# Fitting an antibody to a charged sheet and its loops

How do you grip a surface where lysines and arginines sit among acids, serines and aromatic rings? Charges want partners, and covering a polar group costs it its water. That was the problem posed by the strands and neighboring loops of our target, an SRPBCC family protein from Pseudomonadota.

Here is the target: MNKSAYACLSLLCLPLLSFAHGPTPQKAKESITINAPVAKVWDTVKQFSDIAHWHPDVKQSTGDGKHESGGTRTLTLQNGGQLVEELDFYSDKDHEYSYRLKTENAQAFPVSSYSITVQVLAGDTANNSTVLMKSRFYRGDTSNTPPANLTDEAAVNAMVSFFKNGLTGLKGTVEK

And here is the starting antibody Fv: VH: QITLKESGPTLVKPTQTLTLTCTVSGFSLTDFEVHWIRQPPGKALEWLGVIQTNGDTVYNAAFMSRLTITKDNSKNQVVLTMNNMDPVDTATYYCARTGHLLTEFHYWGQGTLVTVSS VL: DIQMTQSPSSLSASVGDRVTITCKASQDIDDDLAWYQQKPGKAPKLLIYDASKRHTGVPDRFSGSGYGTDFTFTISSLQPEDIATYFCQQYDDDPYTFGQGTKLEIK

In silico complex, binder last:
């Protein structure tokens, strides 16, 4: 009986189920209820380059001021790392925009190839709103054997934390 | 203007290798992934795989033993290669790009019908 | 793989009728669901994403709803140009999978 053949089959099955090829796309979706009308929440969120005003994880944000496809911003995170992002879609009417990562920095933020959508939705009354942030992304190290700080789990935790902190900061900013 | 267009042979014999080229315009392959999706006549669409911006690939497990996706960023081309074609692989082959969510397919090529028969 | 079970497989209705098509996912996919229209010989056209959001330029008569496993697509007042096959797609996890479609005909 060939133990090597059996062990190879077991190893092939396990890695193939987990990490047989390039990285598996990950997702994150977070929302918050804000006690303010949609228009008031949107007036804050719609300023693409002004995210540092409400997101505590963002130390500085600069951009070209364009609220349309192709508009850009550069985030400086609290750890000093920078990310460059570009709008793919912006709708003032629908209170929604989506953007993607242009320049990744896995040491600053362990996520690559992300797209993020931000949307302000009506709440259950005219005086509250739901803000939704969602993303699809890959881990920061797309090799088959990423280091512990650049795994799928590290990426999901970083994106979820970024969304939760941002939504909480937005709520505090808009409700004050 | 975002466009994708598939090109390649429309008739392939069983056991032969299919090679299709997707030529893209209006966006950079360094910024967006490109997917391959096929539709057998009268059947549901089947997702084949994706080539990511960094060149890494993710394949549908049902096809991954005979499927290769490559790209040339400077030529705006994504290439599908599928080995050992069988009559059941007769389908319209599309390349597609996602919109703002990475996974809903807003931009499709016109598709190319590939018939696998003797 | 996440299976998408769509019903009915075909449907015949009159202009002005309300048409309802359903999709059921084999596991929870949140709202990661799109609806497409496909006319013969054409590539699919995206109508609805995130279960309920109308894509840009899609007429108000098209709508979607649902969360989790059960999703509904509605045409509120059927028009002659709505003859097509309609199908759902989940994008919660790879491989991304599609419903087999509902062929819509107008009497």
């Amino acid at each position: 009986m060939n133990k090597s053949a059996y062990a190879c089959l077991s190893l092939l099955c396990l890695p193939l189920l987990s990490f047989a090829h390039g990285p598996t796309p990950q997702k994150a979706k977070e929302s918050i209820t804000i006690n303010a009308p949609v228009a008031k929440v949107w007036d804050t969120v719609k300023q693409f380059s002004d995210i540092a005003h409400w997101h505590p994880d963002v130390k500085q944000s600069t951009g070209d001021g364009k609220h349309e496809s192709g508009g850009t911003r550069t985030l400086t995170l609290q750890n000093g790392g920078q990310l460059v992002e570009e709008l793919d879609f912006y709708s003032d009417k629908d209170h929604e925009y989506s953007y993607r990562l242009k320049t990744e920095n896995a040491q600053a933020f362990p996520v690559s190839s992300y797209s993020i959508t931000v949307q302000v939705l009506a709440g259950d009354t005219a005086n509250n709103s739901t803000v939704l942030m969602k993303s699809r992304f890959y881990r920061g190290d797309t090799s088959n054997t990423p280091p512990a700080n650049l795994t799928d789990e590290a990426a999901v935790n970083a994106m979820v934390s970024f969304f939760k902190n941002g939504l909480t900061g937005l709520k505090g900013t808009v409700e004050k | 203007q975002i466009t994708l267009k598939e090109s390649g042979p429309t008739l392939v014999k069983p056991t032969q290798t299919l090679t299709l080229t997707c030529t893209v315009s209006g966006f950079s392959l360094t910024d967006f992934e490109v997917h391959w999706i096929r539709q057998p006549p009268g059947k549901a669409l089947e997702w084949l795989g994706v080539i990511q911006t960094n060149g890494d690939t993710v394949y549908n497990a049902a096809f991954m033993s005979r499927l290769t996706i490559t790209k040339d960023n400077s030529k705006n081309q994504v290439v599908l290669t599928m080995n050992n074609m069988d009559p059941v692989d007769t389908a319209t082959y599309y390349c597609a790009r996602t919109g703002h969510l990475l996974t809903e397919f807003h931009y499709w090529g016109q598709g190319t019908l590939v018939t696998v028969s003797s | 793989d996440i299976q998408m079970t769509q019903s009915p497989s075909s449907l015949s209705a009159s202009v002005g009728d309300r048409v309802t098509i359903t999709c059921k996912a084999s596991q929870d996919i949140d709202d990661d669901l799109a609806w497409y229209q496909q006319k013969p010989g054409k590539a699919p056209k995206l109508l609805i994403y995130d279960a309920s959001k109308r894509h840009t330029g899609v007429p108000d008569r098209f709508s979607g709803s649902g969360y989790g496993t059960d999703f509904t697509f509605t045409i509120s007042s059927l028009q002659p140009e709505d003859i097509a096959t309609y199908f759902c797609q989940q994008y919660d996890d790879d491989p991304y999978t599609f419903g087999q479609g509902t062929k819509l005909e107008i009497k």

Every structure here was computed, and every verdict on binding is a prediction rather than a measurement. I'll label antibody residues heavy or light, numbering sequentially along each chain.

## Heavy His100→Gly

The heavy His100→Gly edit helped predicted binding. In CDR-H3, the histidine had rested against target Ser98 and made a backbone hydrogen bond to Ser115. Glycine only grazed target Asp88 and Ser115. Why would less contact help? Perhaps the loop needed room or flexibility. This mutant became the working design.

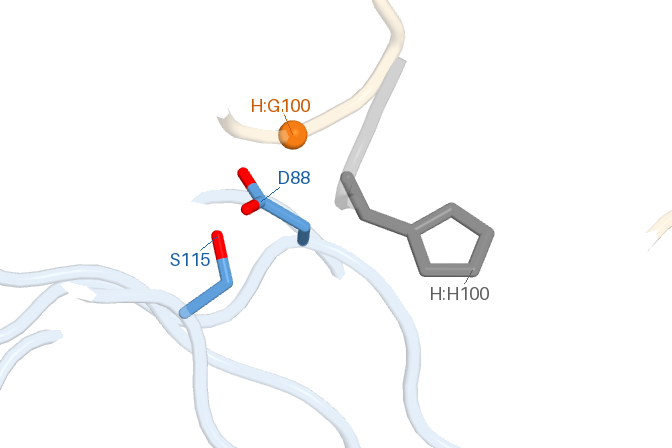
Heavy His100→Gly, with the old binder laid onto the new pose, the old side chain gray, the new residue orange, and target Asp88 and Ser115 blue. Only one of the repeated predictions is pictured each time, with dashes for its possible hydrogen bonds; the description keeps to bonds found in a majority of the models.

## Heavy Leu102→Met + heavy Thr103→Glu

With this pair, modeled binding deteriorated sharply. Heavy Leu102 had packed against target Arg136 and Tyr138; methionine lay against Lys27, Lys134, Ser135 and Arg136. Heavy Thr103 had just brushed target Arg136, whereas glutamate formed salt bridges with it and Lys27.

That sounds attractive, but light Asp32 lost its salt bridge to target Arg136, and light Tyr91 lost its hold there too. The new contacts may have displaced better ones, though we can't blame either edit alone. Neither was kept.

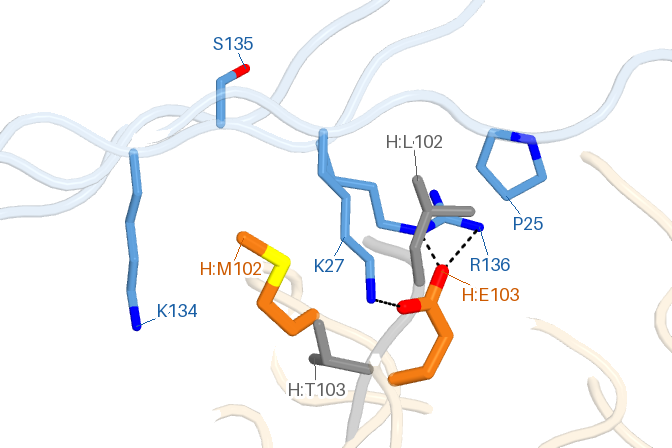
Heavy Leu102→Met + heavy Thr103→Glu near target Lys27, Lys134 and Arg136, with the old binder laid onto the new pose.

## Heavy Asp56→Gly

In the model, heavy Asp56→Gly made the antibody no more or less sticky. This CDR-H2 position gave up its hydrogen bond to target Thr142, and heavy Gln52 lost one to target Tyr138. Apparently those bonds added little overall. The aspartate stayed.

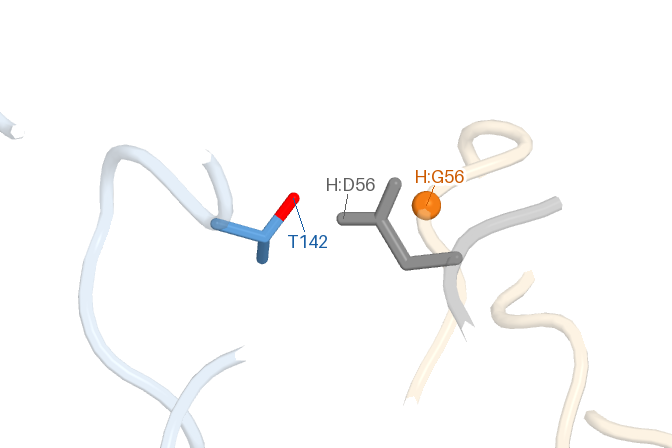
Heavy Asp56→Gly beside target Thr142.

## Heavy Val58→Asn

With heavy Val58→Asn in place, the antibody was predicted to outbind the working design. Valine, in CDR-H2, had leaned on target Gly22. Asparagine hydrogen-bonded to target His21 and the backbone of Pro23, and heavy Gln52 switched its bond from target Tyr138 to that same backbone. A loop with exposed backbone plausibly suited a polar partner. The edit was carried forward.

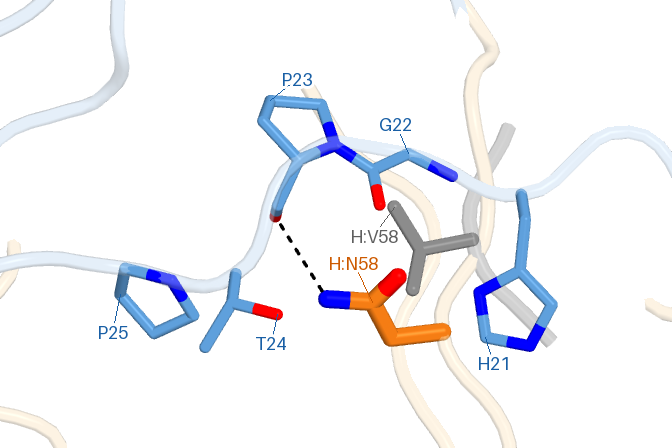
Heavy Val58→Asn along target His21 through Pro25.

## Heavy Thr103→Gly + light Asp94→Leu

Against the working design, these edits were predicted to give a better binder. Heavy position 103 only skimmed target Arg136, before and after. In CDR-L3, light Asp94 had hardly reached target Thr24 and Pro25, but leucine settled onto the proline. A hydrocarbon against that nonpolar ring is a tempting explanation, although this mutant couldn't separate the two edits. Both were kept.

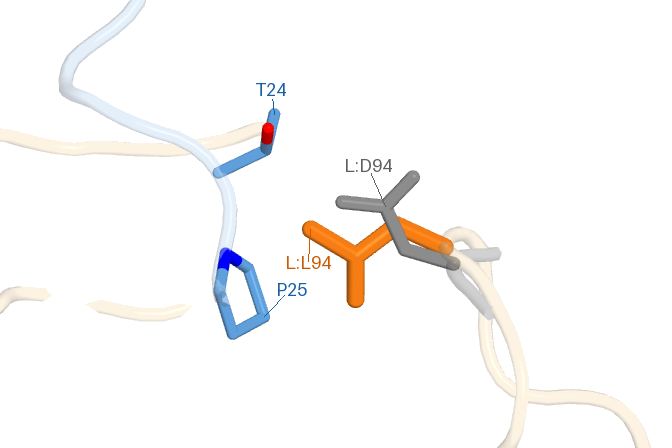
Light Asp94→Leu beside target Thr24 and Pro25.

## Light Asp93→Ser

Relative to the working design, light Asp93→Ser was expected to bind about the same. Neither residue made a lasting target contact from this spot in CDR-L3, so removing the charge broke no pairing across the interface. The edit was set aside.

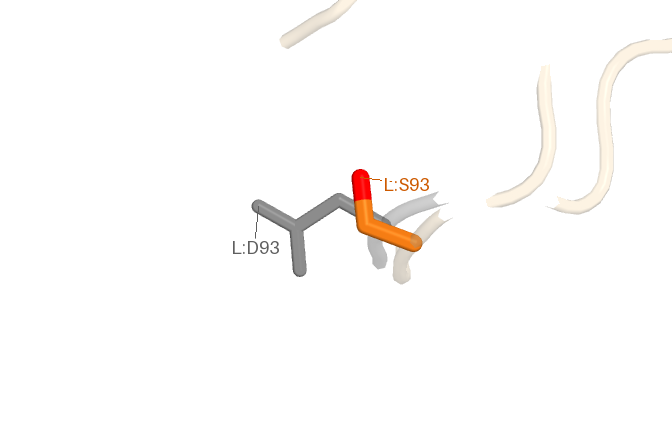
Light Asp93→Ser, with no target residue near enough to draw.

## Heavy Gln52→Leu

The heavy Gln52→Leu edit was neutral for predicted binding. Leucine kept glutamine's packing against target Tyr138 but lost both the packing and the hydrogen bond at Pro23. Heavy Glu33 also lost packing against target Tyr138, and heavy Asp56 and Thr57 lost contacts with target Gly22. The contacts don't explain why this cost so little. Glutamine remained.

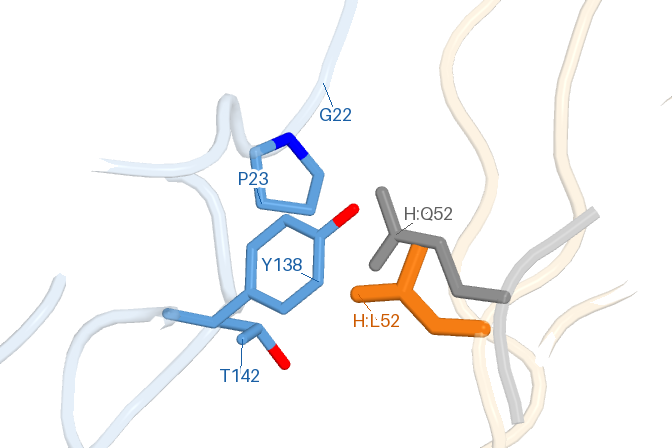
Heavy Gln52→Leu among target Gly22, Pro23, Tyr138 and Thr142.

## Light Asp50→Trp

With light Asp50→Trp, computed binding held steady. In CDR-L2, a salt bridge to target Lys134 gave way to packing against that lysine and Thr117. Lysine offers a hydrocarbon stem as well as a charged tip, so one interaction may have paid for the other. The working design didn't change.

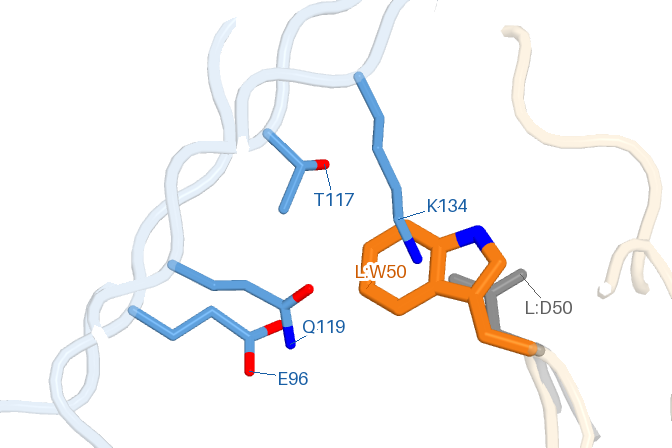
Light Asp50→Trp near target Glu96, Thr117, Gln119 and Lys134.

## Heavy Thr57→His

Heavy Thr57→His left the modeled grip much as it was. The backbone-to-backbone hydrogen bond with target Gly22 survived, and histidine added a bond to the backbone of target Ala20. Meanwhile, heavy Gln52 and Asp56 stopped packing against target Pro23, perhaps canceling the gain. Threonine was retained.

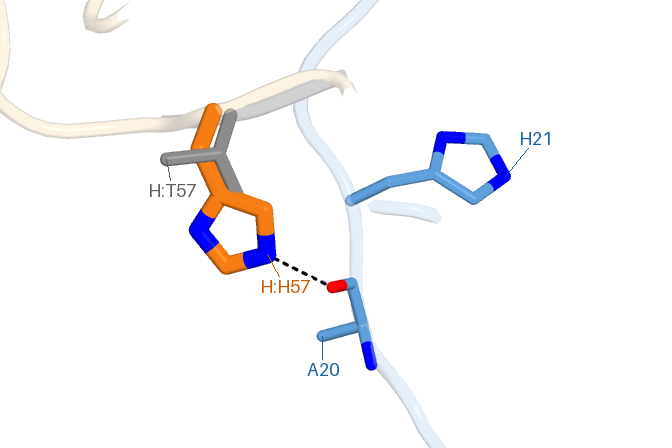
Heavy Thr57→His beside target Ala20 and His21.

## Light Leu94→His

With light Leu94→His in place, the antibody was predicted to underperform the working design. Histidine still lay against target Pro25. Elsewhere, heavy Asp56 lost packing with target Pro23, while heavy Leu101 gained it with target Ser115. My reading is that the proline preferred a nonpolar partner to a polar ring, which would also fit the earlier aspartate. Leucine stayed.

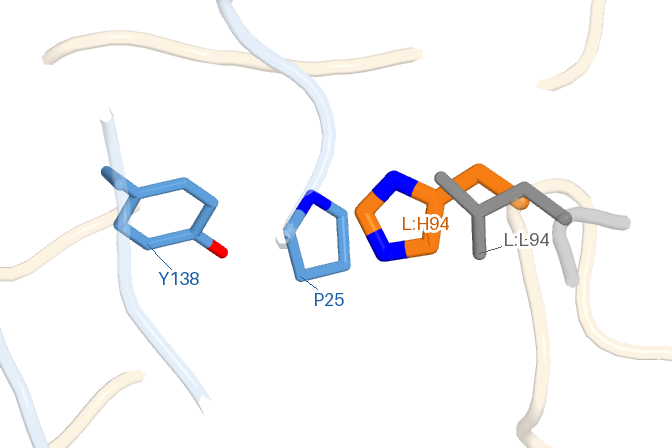
Light Leu94→His near target Pro25 and Tyr138.

## Heavy Asp56→Trp

Heavy Asp56→Trp was predicted to leave binding essentially unchanged. Aspartate had rested on target Gly22 and Pro23; tryptophan spread across Ala20 through Pro23 and both packed against and hydrogen-bonded to Thr142. Remember that glycine here had also made little difference. This position seemed indifferent to size, and the edit wasn't adopted.

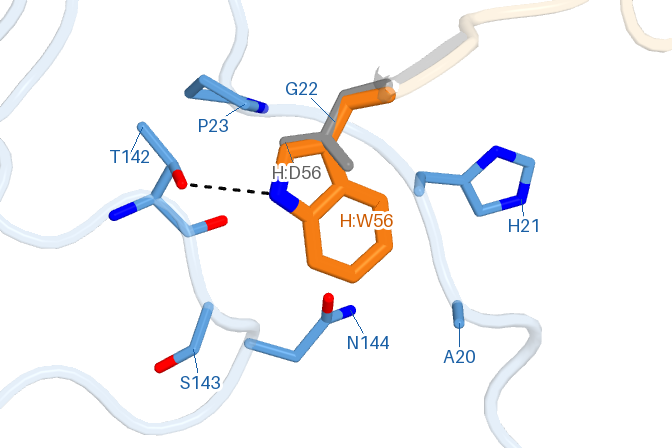
Heavy Asp56→Trp with target Ala20 through Pro23 and Thr142 through Asn144.

## Heavy Gly99→Leu

Relative to the working design, heavy Gly99→Leu was expected to bind better. Glycine had made no stable target contact, and leucine only brushed target Asp88, Phe89 and Ser115. However, heavy Leu101 gained packing against target Phe137, as did light Lys53 against target Glu96. The benefit may therefore have been indirect, through the way CDR-H3 sat. This became the working design.

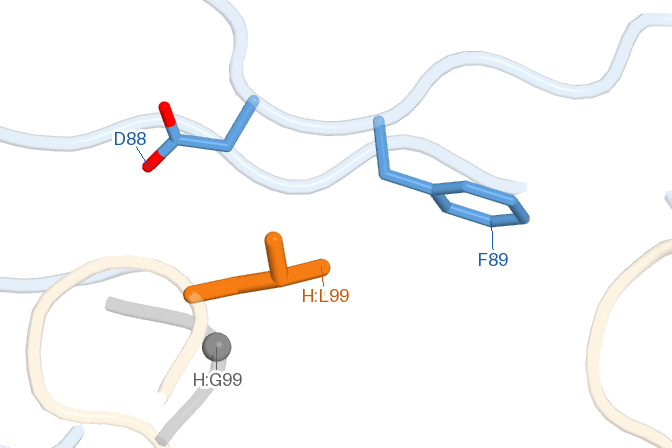
Heavy Gly99→Leu near target Asp88 and Phe89.

## Heavy Tyr59→Trp + heavy Gly100→Leu

Together, these edits hurt predicted binding. In CDR-H2, tryptophan reached target Phe19 and His21, where tyrosine had made no lasting contact. Leucine pressed against target Asp88, Ser98 and Ser115, a patch glycine had only skimmed.

Light Asp30 and Asp32 gained salt bridges, but backbone hydrogen bonds vanished between heavy Leu101 and target Arg136, and between light Asp92 and target Lys27. Crowding at heavy position 100 would fit the earlier histidine result, though the pair couldn't establish that. Both edits were dropped.

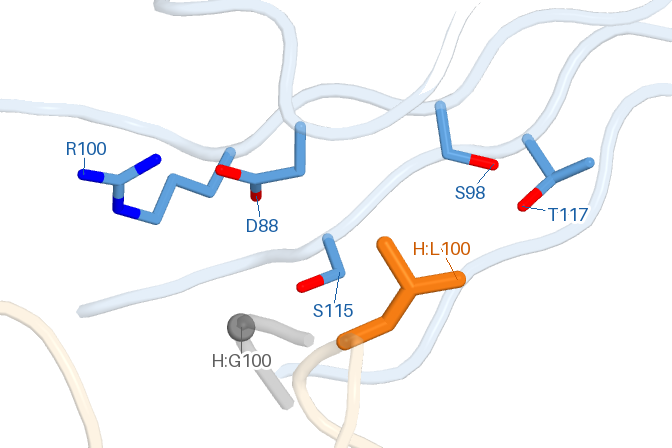
Heavy Gly100→Leu among target Asp88, Ser98, Arg100, Ser115 and Thr117.

## Heavy Tyr59→Pro

With heavy Tyr59→Pro, modeled binding stayed level with the working design. Unlike tyrosine, proline packed against target His21, and heavy Asn58 picked up a hydrogen bond to the backbone of target Pro23. Extra contact with this loop apparently bought little, and tyrosine remained.

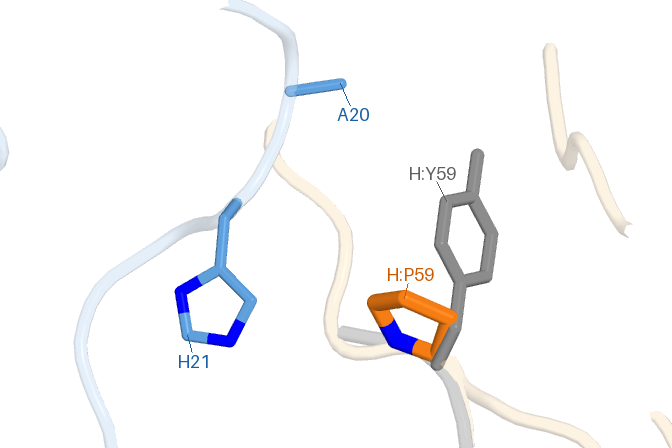
Heavy Tyr59→Pro beside target Ala20 and His21.

## What this target asked of a binder

The best design overall carried heavy Val58→Asn + heavy Gly99→Leu + heavy His100→Gly + heavy Thr103→Gly + light Asp94→Leu, and was predicted to bind far better than the start.

Here is its sequence: VH: QITLKESGPTLVKPTQTLTLTCTVSGFSLTDFEVHWIRQPPGKALEWLGVIQTNGDTNYNAAFMSRLTITKDNSKNQVVLTMNNMDPVDTATYYCARTLGLLGEFHYWGQGTLVTVSS VL: DIQMTQSPSSLSASVGDRVTITCKASQDIDDDLAWYQQKPGKAPKLLIYDASKRHTGVPDRFSGSGYGTDFTFTISSLQPEDIATYFCQQYDDLPYTFGQGTKLEIK

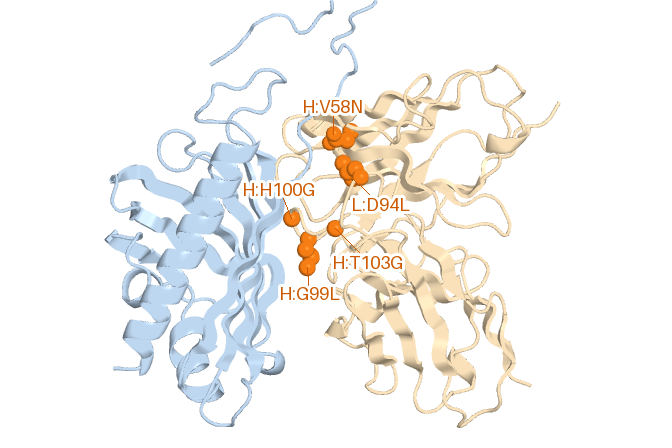
The final complex, with the target pale blue, the binder pale orange, and side chains that differ from the start as orange spheres.

So what should you take home? The predictions favored a nonpolar anchor accompanied by matched charges. In the confidently modeled final interface, heavy Leu101 lay against target Ser113, Tyr114, Arg136, Phe137 and Tyr138. Light Asp31, Asp32, Asp50 and Asp92 between them met target Lys27, Lys29 and Lys134. Heavy Asp31 paired with target Lys102, and light Lys53 with target Glu96.

Around that anchor, they favored a hydrogen-bonding amide at heavy 58 for the target's loop backbone, leucine at light 94 for target Pro25, and leucine followed by glycine at heavy 99 and 100. Glycine at heavy 103 was never tested alone. Heavy 52, 56, 57 and 59 and light 50 and 93 tolerated single edits without gaining from them.

The predictions argued against a polar residue at light 94, bulk at heavy 100 and, more tentatively, new charges that compete with the light chain for target Arg136. Above all, they favored a good fit over simply adding contacts.